# Fitting a minibinder to a bacterial FAD-binding protein

The surface this binder covers combines an exposed strand near the target's N-terminus, a few hydrophobic side chains and a neighboring polar patch. It belongs to a bacterial FAD-binding PCMH-type domain-containing protein.

Target sequence: MIIEYHRPDMIDETLSLLSRKSPTTVPLGGGTSLTRPSSESFAVVDLQELGLNKIVKTGREINIGATVTLQQLLEVDDLLPALKKTIRLEATYNIRNSATTAGVLVGADGRSPFSTGMLALSARLLFLPGNEQVFLGDFFPLRDHYRDGRLITSIVIPTNIKLAYHYVARTPADLPIVCASVAQWPSGRTRVALGGLGPSPVLAMDGPDPSGAELASRSVFEEAVDHWAGSDYRSEIAGILVKRCLDELNG

Starting binder, 63 residues: SRRTRVLDPEASEVLERILRAFLSGDPDRDGYLASLRPEYADSPRLRRVYDEQHEQLDERFRR

Predicted starting complex, target first:
């Protein structure tokens, strides 16, 4: 049950509220979905007055404020086309106008197209207090740990790379059975992220070149706990999708 | 104040219903919200709570 609603206009006030032992105080929209037990009393903090809705390009990076919506991000003209593709696949227009970039990364499971693309990009989260920077791949297994008394202020992604995303689903509008995203730096550095099941997308490879990308991708699903009889199917599809991504990036 | 509200159980339920509408992605969100307002007609306090919370969250989600 929500017993307090706060809309601070100062970061220090926000951090003070989020650090309280009682009542438990969480950011609105950044993991404050109505999934909390109805008997638990908690406070929410609305972040809209903190200036966290900005997109800033600095050097070879884009800084995406934590309250930037998926729709606002989609409307960036020079955003990587494959990242735009993942945003369109993540949510419908109405959801894109309410869902924040940070909120998706906190709440989404392994079927999230956007989260898979962001993992491939080596996205990092910026937290207060302490100016802590956490790579998305380190954040995903520890999401519940990072919710206590901390505020995501922005997400940072590179601009000087190529990105591809491909998936298989029952229909084009369905969540993926398997999805793959591949990012490639000018140096040849290659990151391969896979989604389709589990609590989050997973990183299959981060190497100096694309060597071994298909094999690494097949291995992700061979080791997964899976209630579905098609683990061999997912492993095969992962390799095919990663090859398709690499062919796109080299074409 | 407008920046901080302490919510009793009735006001909390009003907030949660409005939040559920904005977060659901339902294409008939505005129709649902309009159907909620008359439910509070017999309570001037809850009507005021609804109007204040709806305006505040509408500002939050219209950006």
């Amino acid at each position: 049950m929500i017993i307090e609603y706060h809309r601070p206009d100062m970061i220090d006030e926000t951090l003070s509220l989020l650090s309280r032992k009682s009542p438990t105080t969480v950011p609105l929209g950044g993991g404050t979905s109505l999934t909390r037990p109805s008997s638990e009393s908690f406070a929410v903090v609305d972040l809209q007055e903190l200036g966290l809705n900005k997109i800033v390009k600095t050097g070879r990076e884009i800084n995406i404020g934590a309250t930037v919506t998926l729709q606002q991000l989609l409307e960036v003209d020079d955003l990587l086309p494959a990242l735009k593709k993942t945003i369109r696949l993540e949510a419908t227009y109405n959801i894109r106008n309410s869902a924040t970039t940070a909120g998706v990364l906190v709440g989404a499971d392994g079927r999230s197209p956007f989260s898979t693309g962001m993992l491939a990009l080596s996205a990092r989260l910026l937290f207060l207090p302490g100016n802590e920077q956490v790579f998305l791949g380190d954040f995903f297994p520890l999401r519940d740990h990072y919710r206590d008394g901390r505020l995501i202020t922005s997400i940072v992604i590179p601009t000087n790379i190529k990105l591809a995303y491909h998936y298989v689903a029952r229909t084009p509008a369905d969540l993926p059975i398997v999805c793959a995203s591949v990012a490639q730096w000018p140096s040849g550095r290659t990151r391969v992220a896979l989604g389709g099941l589990g609590p989050s997308p997973v990183l299959a490879m981060d190497g100096p070149d694309p060597s071994g990308a298909e094999l690494a991708s097949r291995s992700v699903f061979e080791e997964a706990v899976d209630h579905w009889a098609g683990s061999d199917y997912r492993s095969e599809i992962a390799g095919i999708l990663v090859k398709r991504c690499l062919d796109e990036l080299n074409g | 104040s407008r920046r901080t509200r302490v919510l009793d159980p009735e006001a909390s339920e009003v907030l949660e219903r409005i939040l559920r509408a904005f977060l659901s992605g339902d294409p008939d969100r505005d129709g649902y919200l309009a159907s909620l307002r008359p439910e509070y007609a017999d309570s001037p306090r809850l009507r005021r709570v609804y109007d204040e919370q709806h305006e505040q969250l509408d500002e939050r989600f219209r950006r």

The binder pairs a short strand and its flanking loops with target Ile3, Tyr5 and Arg7. Its first helix covers target Met1, Ile2, Leu28 and Leu34, while its third reaches target Tyr5, Arg7, Asp46, Gln48 and Ser98. All structures and binding effects here are computed, not measured.

Each variant is compared with its parent, the best design so far. Residues belong to the binder unless marked as the target's.

## 1. Peripheral positions

Problem: What do p.Arg2Glu, p.Phe22Arg and p.Asp26Asn do?

Solution: Predicted binding is reduced. The original residues only graze target Arg7, Ser98 and Asn94, respectively, and the variant cannot be placed reliably, so the contacts leave the loss unexplained.

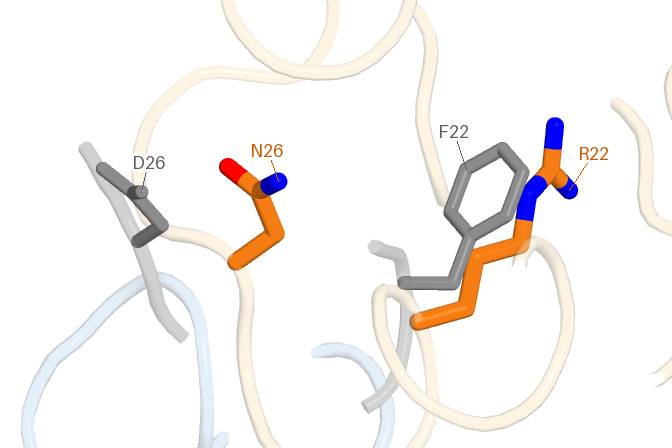
The changes p.Phe22Arg and p.Asp26Asn, with old side chains gray and new ones orange; target residues, blue in other close-ups, are too distant to appear. Each close-up shows one of several predicted models, with close polar atoms joined by dashes; the discussion ignores those that don't recur across predictions.

## 2. The first helix

Problem: Does the first helix benefit from p.Leu19Phe, p.Arg20Phe and p.Ser24Val?

Solution: No, predicted binding is reduced. In the parent, Leu19 rests on target Leu28, Arg20 lies against target Leu34, and Ser24 skims target Ile95. Two rigid rings may crowd this surface, though their placement is uncertain.

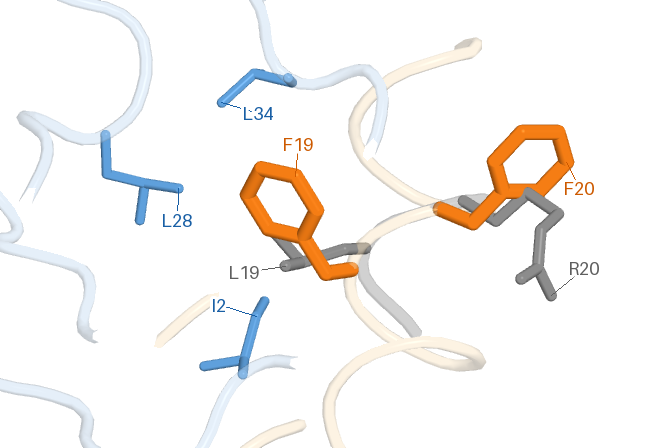
The changes p.Leu19Phe and p.Arg20Phe beside target Ile2, Leu28 and Leu34.

## 3. Two leucines and the tail

Problem: How do p.Leu15Lys, p.Leu57Phe and p.Arg63Lys fare?

Solution: They reduce predicted binding, leaving no dependable model. Leu57 and Arg63 have only marginal contacts, but Leu15 sits against target Ile2, a hydrophobic partner probably ill suited to charged lysine.

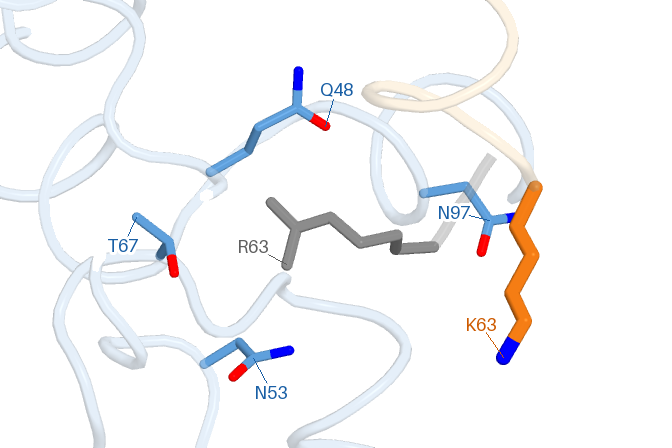
The change p.Arg63Lys, overlaid on the parent's pose, with target Gln48, Asn53, Thr67 and Asn97.

## 4. Along the strand

Problem: What follows from p.Thr4Tyr, p.Leu7Met and p.Arg63Gln?

Solution: Predicted binding is reduced. Thr4 hydrogen-bonds to target His6, Leu7 contacts target Ile2 and Ile3, and Arg63 is peripheral. The new arrangement is unresolved, but tyrosine may be too long to reproduce threonine's hydrogen bond.

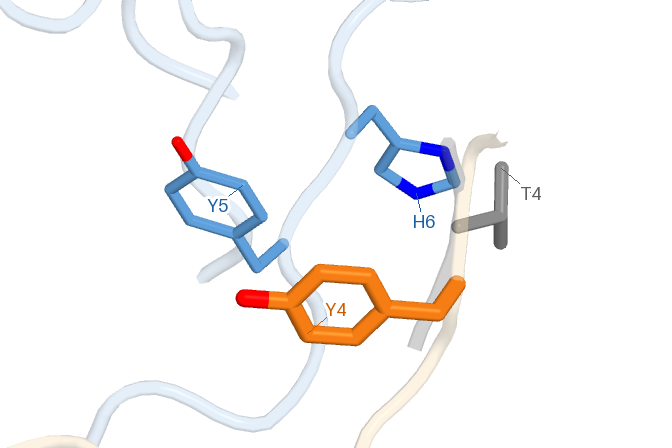
The change p.Thr4Tyr near target Tyr5 and His6.

## 5. Glycine, glutamine and histidine

Problem: What happens with p.Leu15Gly, p.Glu59Gln and p.Arg60His?

Solution: The result is reduced predicted binding, with no trustworthy pose. The changes remove a side chain covering target Ile2 and the charges that bridge Glu59 to target Arg7 and Arg60 to target Asp46. Glycine may also loosen the first helix.

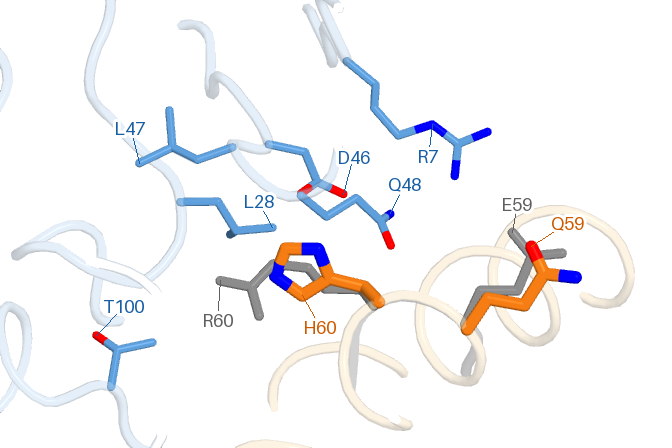
The changes p.Arg60His and p.Glu59Gln on the parent's pose, near target Arg7, Asp46 and Gln48.

## 6. Across the interface

Problem: Do p.Leu7Val, p.Ser12Thr and p.Arg60Met help?

Solution: Predicted binding is reduced, and the geometry is uncertain. Leu7 and Ser12 hold the target's N-terminal stretch, where branched replacements might fit poorly. Methionine also cannot reproduce Arg60's salt bridge to target Asp46.

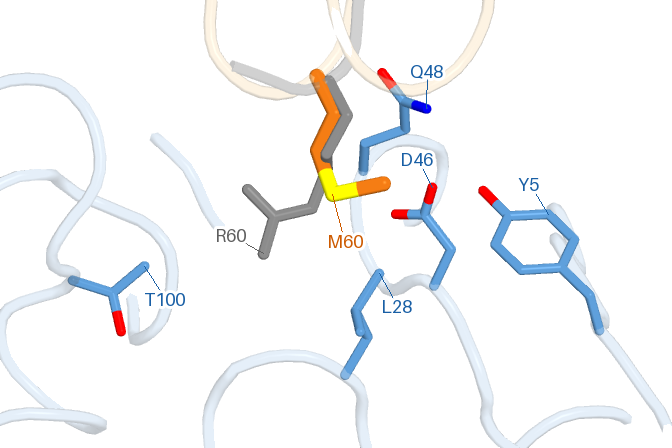
The change p.Arg60Met on the parent's pose, near target Tyr5, Asp46 and Gln48.

## 7. Around target Arg7

Problem: What is the effect of p.Arg3Asn, p.Gln56Ile and p.Glu59Arg?

Solution: Predicted binding is essentially unchanged, so the parent stays. Asn3 retains the backbone hydrogen bond to target Arg7, and Ile56 still meets target Tyr5 and Arg7. Arg59 replaces a salt bridge with a like charge near target Arg7, suggesting that bridge is dispensable.

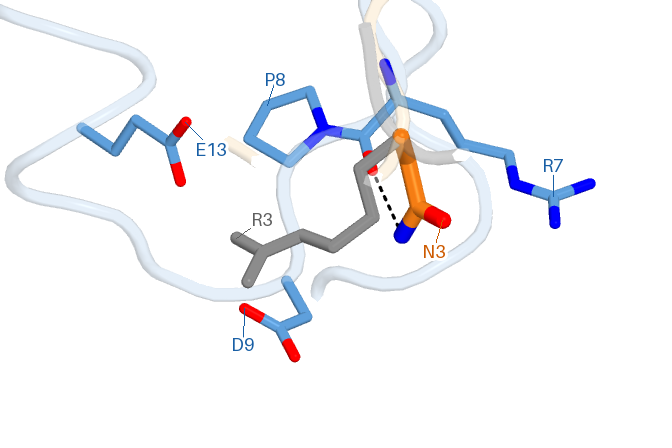
The change p.Arg3Asn with target Arg7, Pro8, Asp9 and Glu13.

## 8. Facing the target's strand

Problem: Where do p.Val6Arg, p.Leu7Phe and p.Gln53Met lead?

Solution: Predicted binding is improved, and all three carry forward. Arg6 forms a salt bridge with target Glu4, which valine hardly reaches. Phe7 keeps the backbone bond to target Ile3 while shifting its packing from target Ile2 toward Glu4 and Tyr5. Met53, unlike glutamine, also contacts target Tyr5. Covering that ring plausibly helps, but no change is isolated.

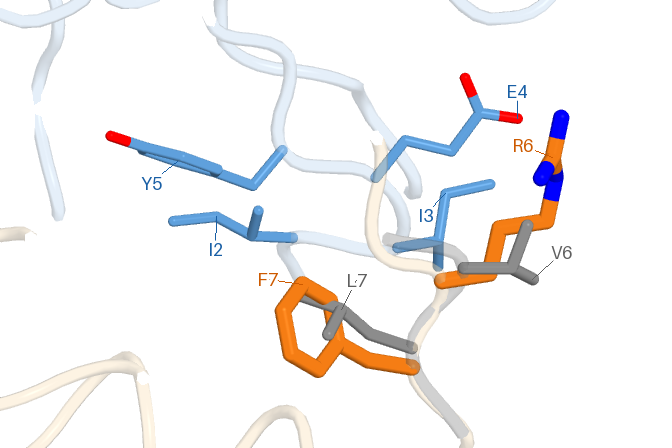
The changes p.Leu7Phe and p.Val6Arg along target Ile2, Ile3, Glu4 and Tyr5.

## 9. Aliphatic side chains

Problem: How does the new parent respond to p.Pro27Val, p.Glu59Leu and p.Arg60Leu?

Solution: Predicted binding is greatly reduced, with no reliable placement. Pro27 only brushes target Asn94, while the leucines cannot form the bridges to target Arg7 and Asp46. Given variant 7, leaving target Asp46 without a polar partner is the likelier cost.

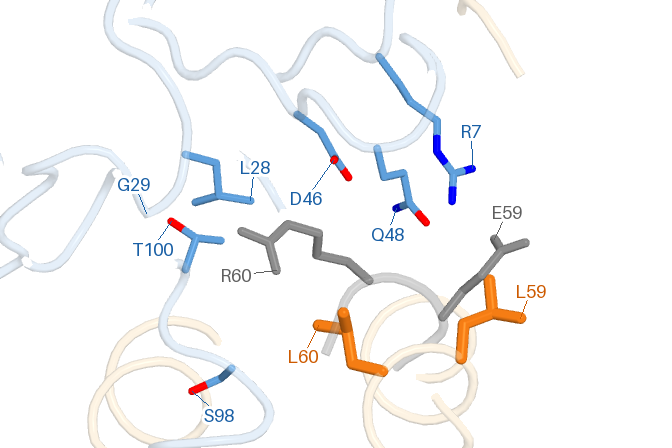
The changes p.Arg60Leu and p.Glu59Leu on the parent's pose, near target Arg7, Asp46 and Gln48.

## 10. Smaller side chains

Problem: What comes of p.Arg3Lys, p.Leu23Val and p.Glu59Ala?

Solution: They leave predicted binding about unchanged and are not kept. Lys3 preserves the backbone bond to target Arg7 despite their like charges. Val23 gives up target Leu34, and Ala59 loses the bridge to target Arg7, so neither contact appears essential.

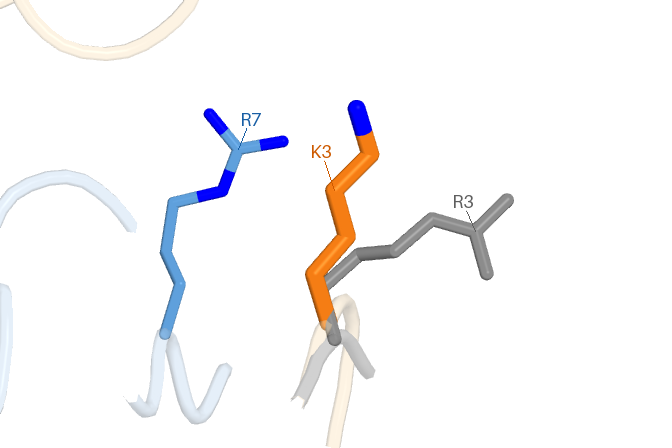
The change p.Arg3Lys beside target Arg7.

## 11. Exchanging rings

Problem: Are p.Ser1His, p.Ser24Tyr and p.Phe61Leu useful?

Solution: Together they reduce predicted binding. Both serines scarcely touch the target, whereas Phe61 rests on target Ser98. Extra bulk at position 24 or the missing ring at 61 could be responsible, but no dependable structure distinguishes them.

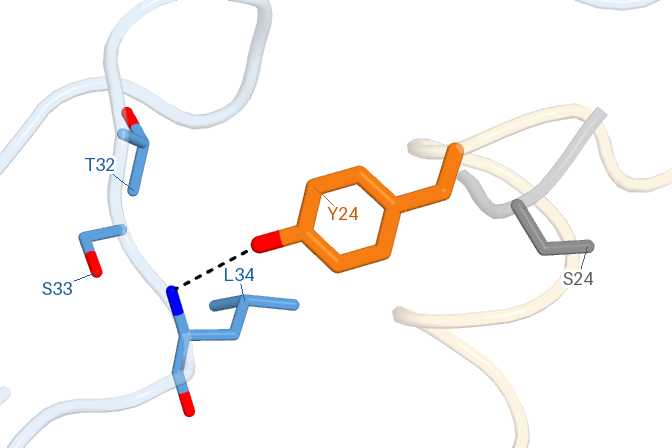
The change p.Ser24Tyr near target Thr32, Ser33 and Leu34.

## 12. Larger side chains

Problem: What about p.Glu16Phe, p.Gly25Ala and p.Gln56Tyr?

Solution: Predicted binding is roughly unchanged, and the parent remains. Phe16 trades target Ile2 for Leu34, Ala25 settles against target Ile95, and Tyr56 replaces a hydrogen bond to target Tyr5 with packing against target Tyr5 and Arg7. Arg20 and Arg60 lose some packing, so gains and losses may cancel.

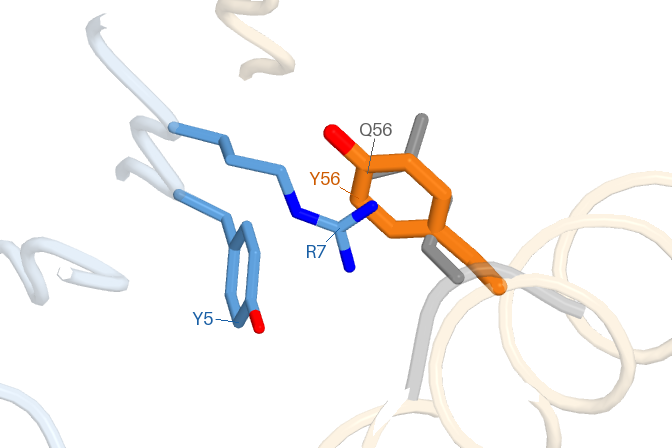
The change p.Gln56Tyr with target Tyr5 and Arg7.

## 13. Helix ends

Problem: How do p.Pro9Leu, p.Arg60Gln and p.Phe61His perform?

Solution: Predicted binding is sharply reduced, and no convincing pose emerges. The parent uses these positions to contact target Met1, Asp46 and Ser98, respectively. Disturbing both ends of the interface together may be too much.

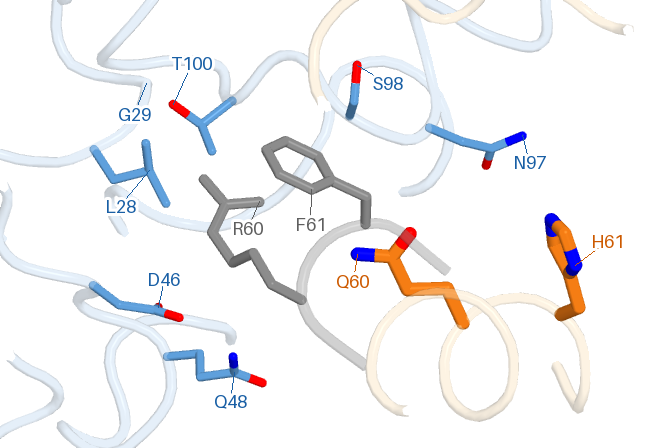
The changes p.Arg60Gln and p.Phe61His on the parent's pose, near target Asp46, Gln48 and Ser98.

## 14. Strand and third helix

Problem: What results from p.Arg5Phe, p.Gln56Ile and p.Arg60Asn?

Solution: Predicted binding is greatly improved, making this the parent. Phe5 keeps its backbone bond to target Tyr5 and adds packing there. Ile56 exchanges a hydrogen bond for packing against target Tyr5 and Arg7. Asn60 loses the salt bridge but hydrogen-bonds to target Asp46 and Tyr5. With Leu57 also meeting target Tyr5, the gain may come from enclosing that ring while satisfying nearby polar groups.

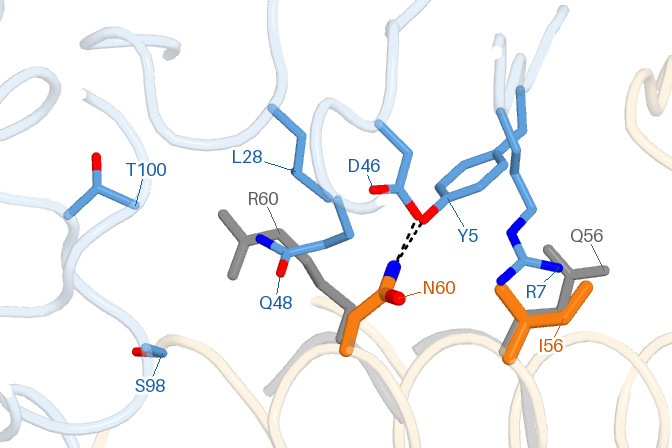
The changes p.Arg60Asn and p.Gln56Ile with target Tyr5, Arg7, Asp46 and Gln48.

## 15. Three separate sites

Problem: Does the design gain from p.Arg6His, p.Pro9Met and p.Phe61Leu?

Solution: No, predicted binding is much reduced. Met9 and Leu61 retain target Met1 and Ser98, and His6 meets target Glu4, which this parent's Arg6 only grazes. Those contacts do not explain the drop. Losses elsewhere might, including Arg3's salt bridge to target Asp9 and Ile56's packing against target Arg7, although Ser1 gains hydrogen bonds.

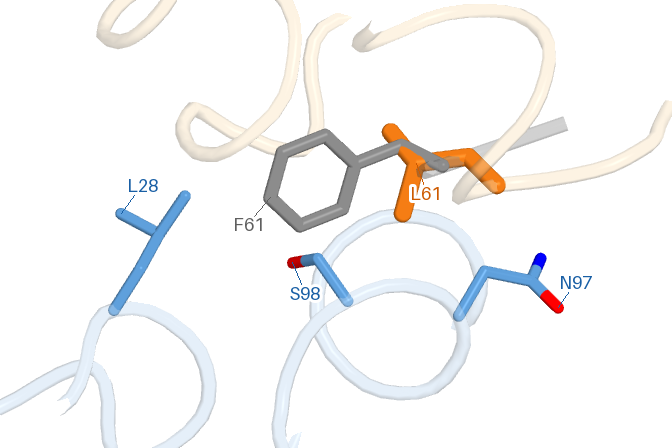
The change p.Phe61Leu near target Leu28, Asn97 and Ser98.

## 16. Loop and first helix

Problem: What do p.Phe7Tyr, p.Glu16Ala and p.Leu23Thr bring?

Solution: Predicted binding is strongly reduced, leaving the pose unresolved. Phe7 lies along target Ile3 to Tyr5 and Leu23 against target Leu34, where added hydroxyls may fit poorly. Alanine also loses Glu16's hydrogen bond to target Ile2's backbone, though variant 12 tolerates that loss.

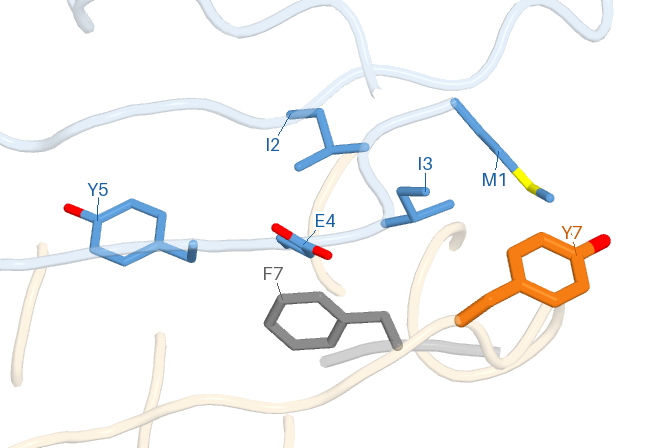
The change p.Phe7Tyr on the parent's pose, beside target Met1 through Tyr5.

## 17. Within the third helix

Problem: How do p.Ile56Val, p.Glu59Arg and p.Asn60Arg work together?

Solution: They improve predicted binding and all carry forward. The smaller Val56 still contacts target Tyr5 and Arg7, while Arg59 gives up the bridge to target Arg7 and has no stable partner. Arg60 replaces asparagine's hydrogen bonds with the restored salt bridge to target Asp46, a plausible but unisolated source of the gain.

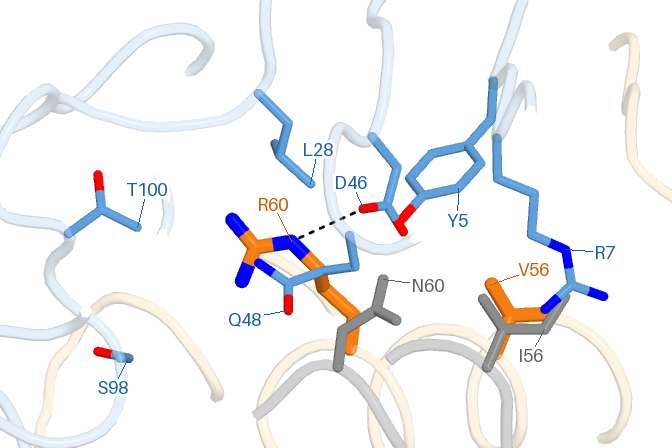
The changes p.Asn60Arg and p.Ile56Val with target Tyr5, Arg7, Asp46 and Gln48.

## 18. Polar substitutions

Problem: What difference do p.Ser1Glu, p.Ser35Gln and p.Phe61Tyr make?

Solution: Predicted binding is practically unchanged, so none is kept. Glu1 sits near the like-charged target Glu49, position 35 stays off the interface, and Tyr61 contacts target Ser98 as phenylalanine does.

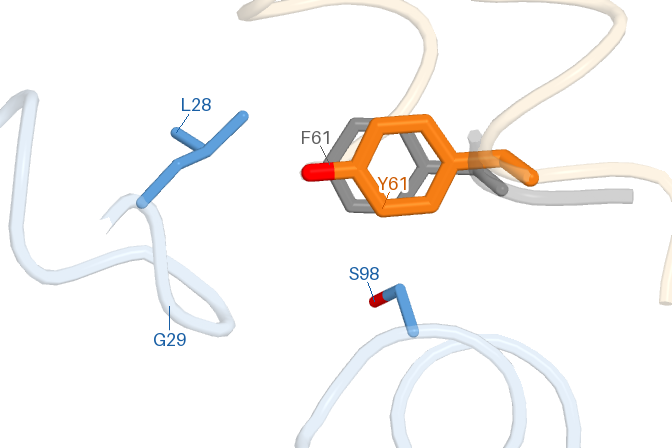
The change p.Phe61Tyr near target Leu28, Gly29 and Ser98.

## What this target wants

The best design is variant 17, with greatly improved predicted binding over the start. It carries p.Arg5Phe, p.Val6Arg, p.Leu7Phe, p.Gln53Met, p.Gln56Val and p.Glu59Arg.

Final sequence: SRRTFRFDPEASEVLERILRAFLSGDPDRDGYLASLRPEYADSPRLRRVYDEMHEVLDRRFRR

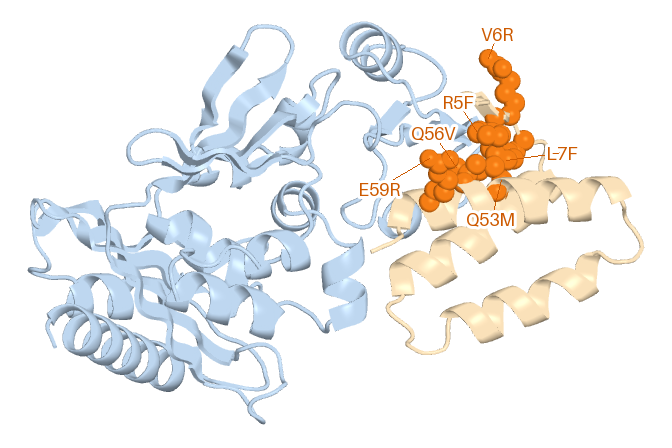
The final complex, with the target pale blue, the binder pale orange and side chains that differ from the start as orange spheres.

The predictions favor backbone pairing from positions 3, 5 and 7, plus a hydrophobic enclosure for target Tyr5 built from Phe5, Phe7, Met53, Val56 and Leu57. Position 60 does best with a partner for target Asp46, either arginine or hydrogen-bonding asparagine. Position 61 favors phenylalanine or tyrosine, while positions 3 and 59 tolerate several side chains.

Because the changes come in groups, the cautions are tentative. The predictions favor keeping Thr4 against target His6, and Pro9, Ser12, Leu15 and Leu19 over target Met1, Ile2 and Leu28. They disfavor lysine or glycine at 15, leucine or histidine at 61, and histidine, glutamine, methionine or leucine at 60.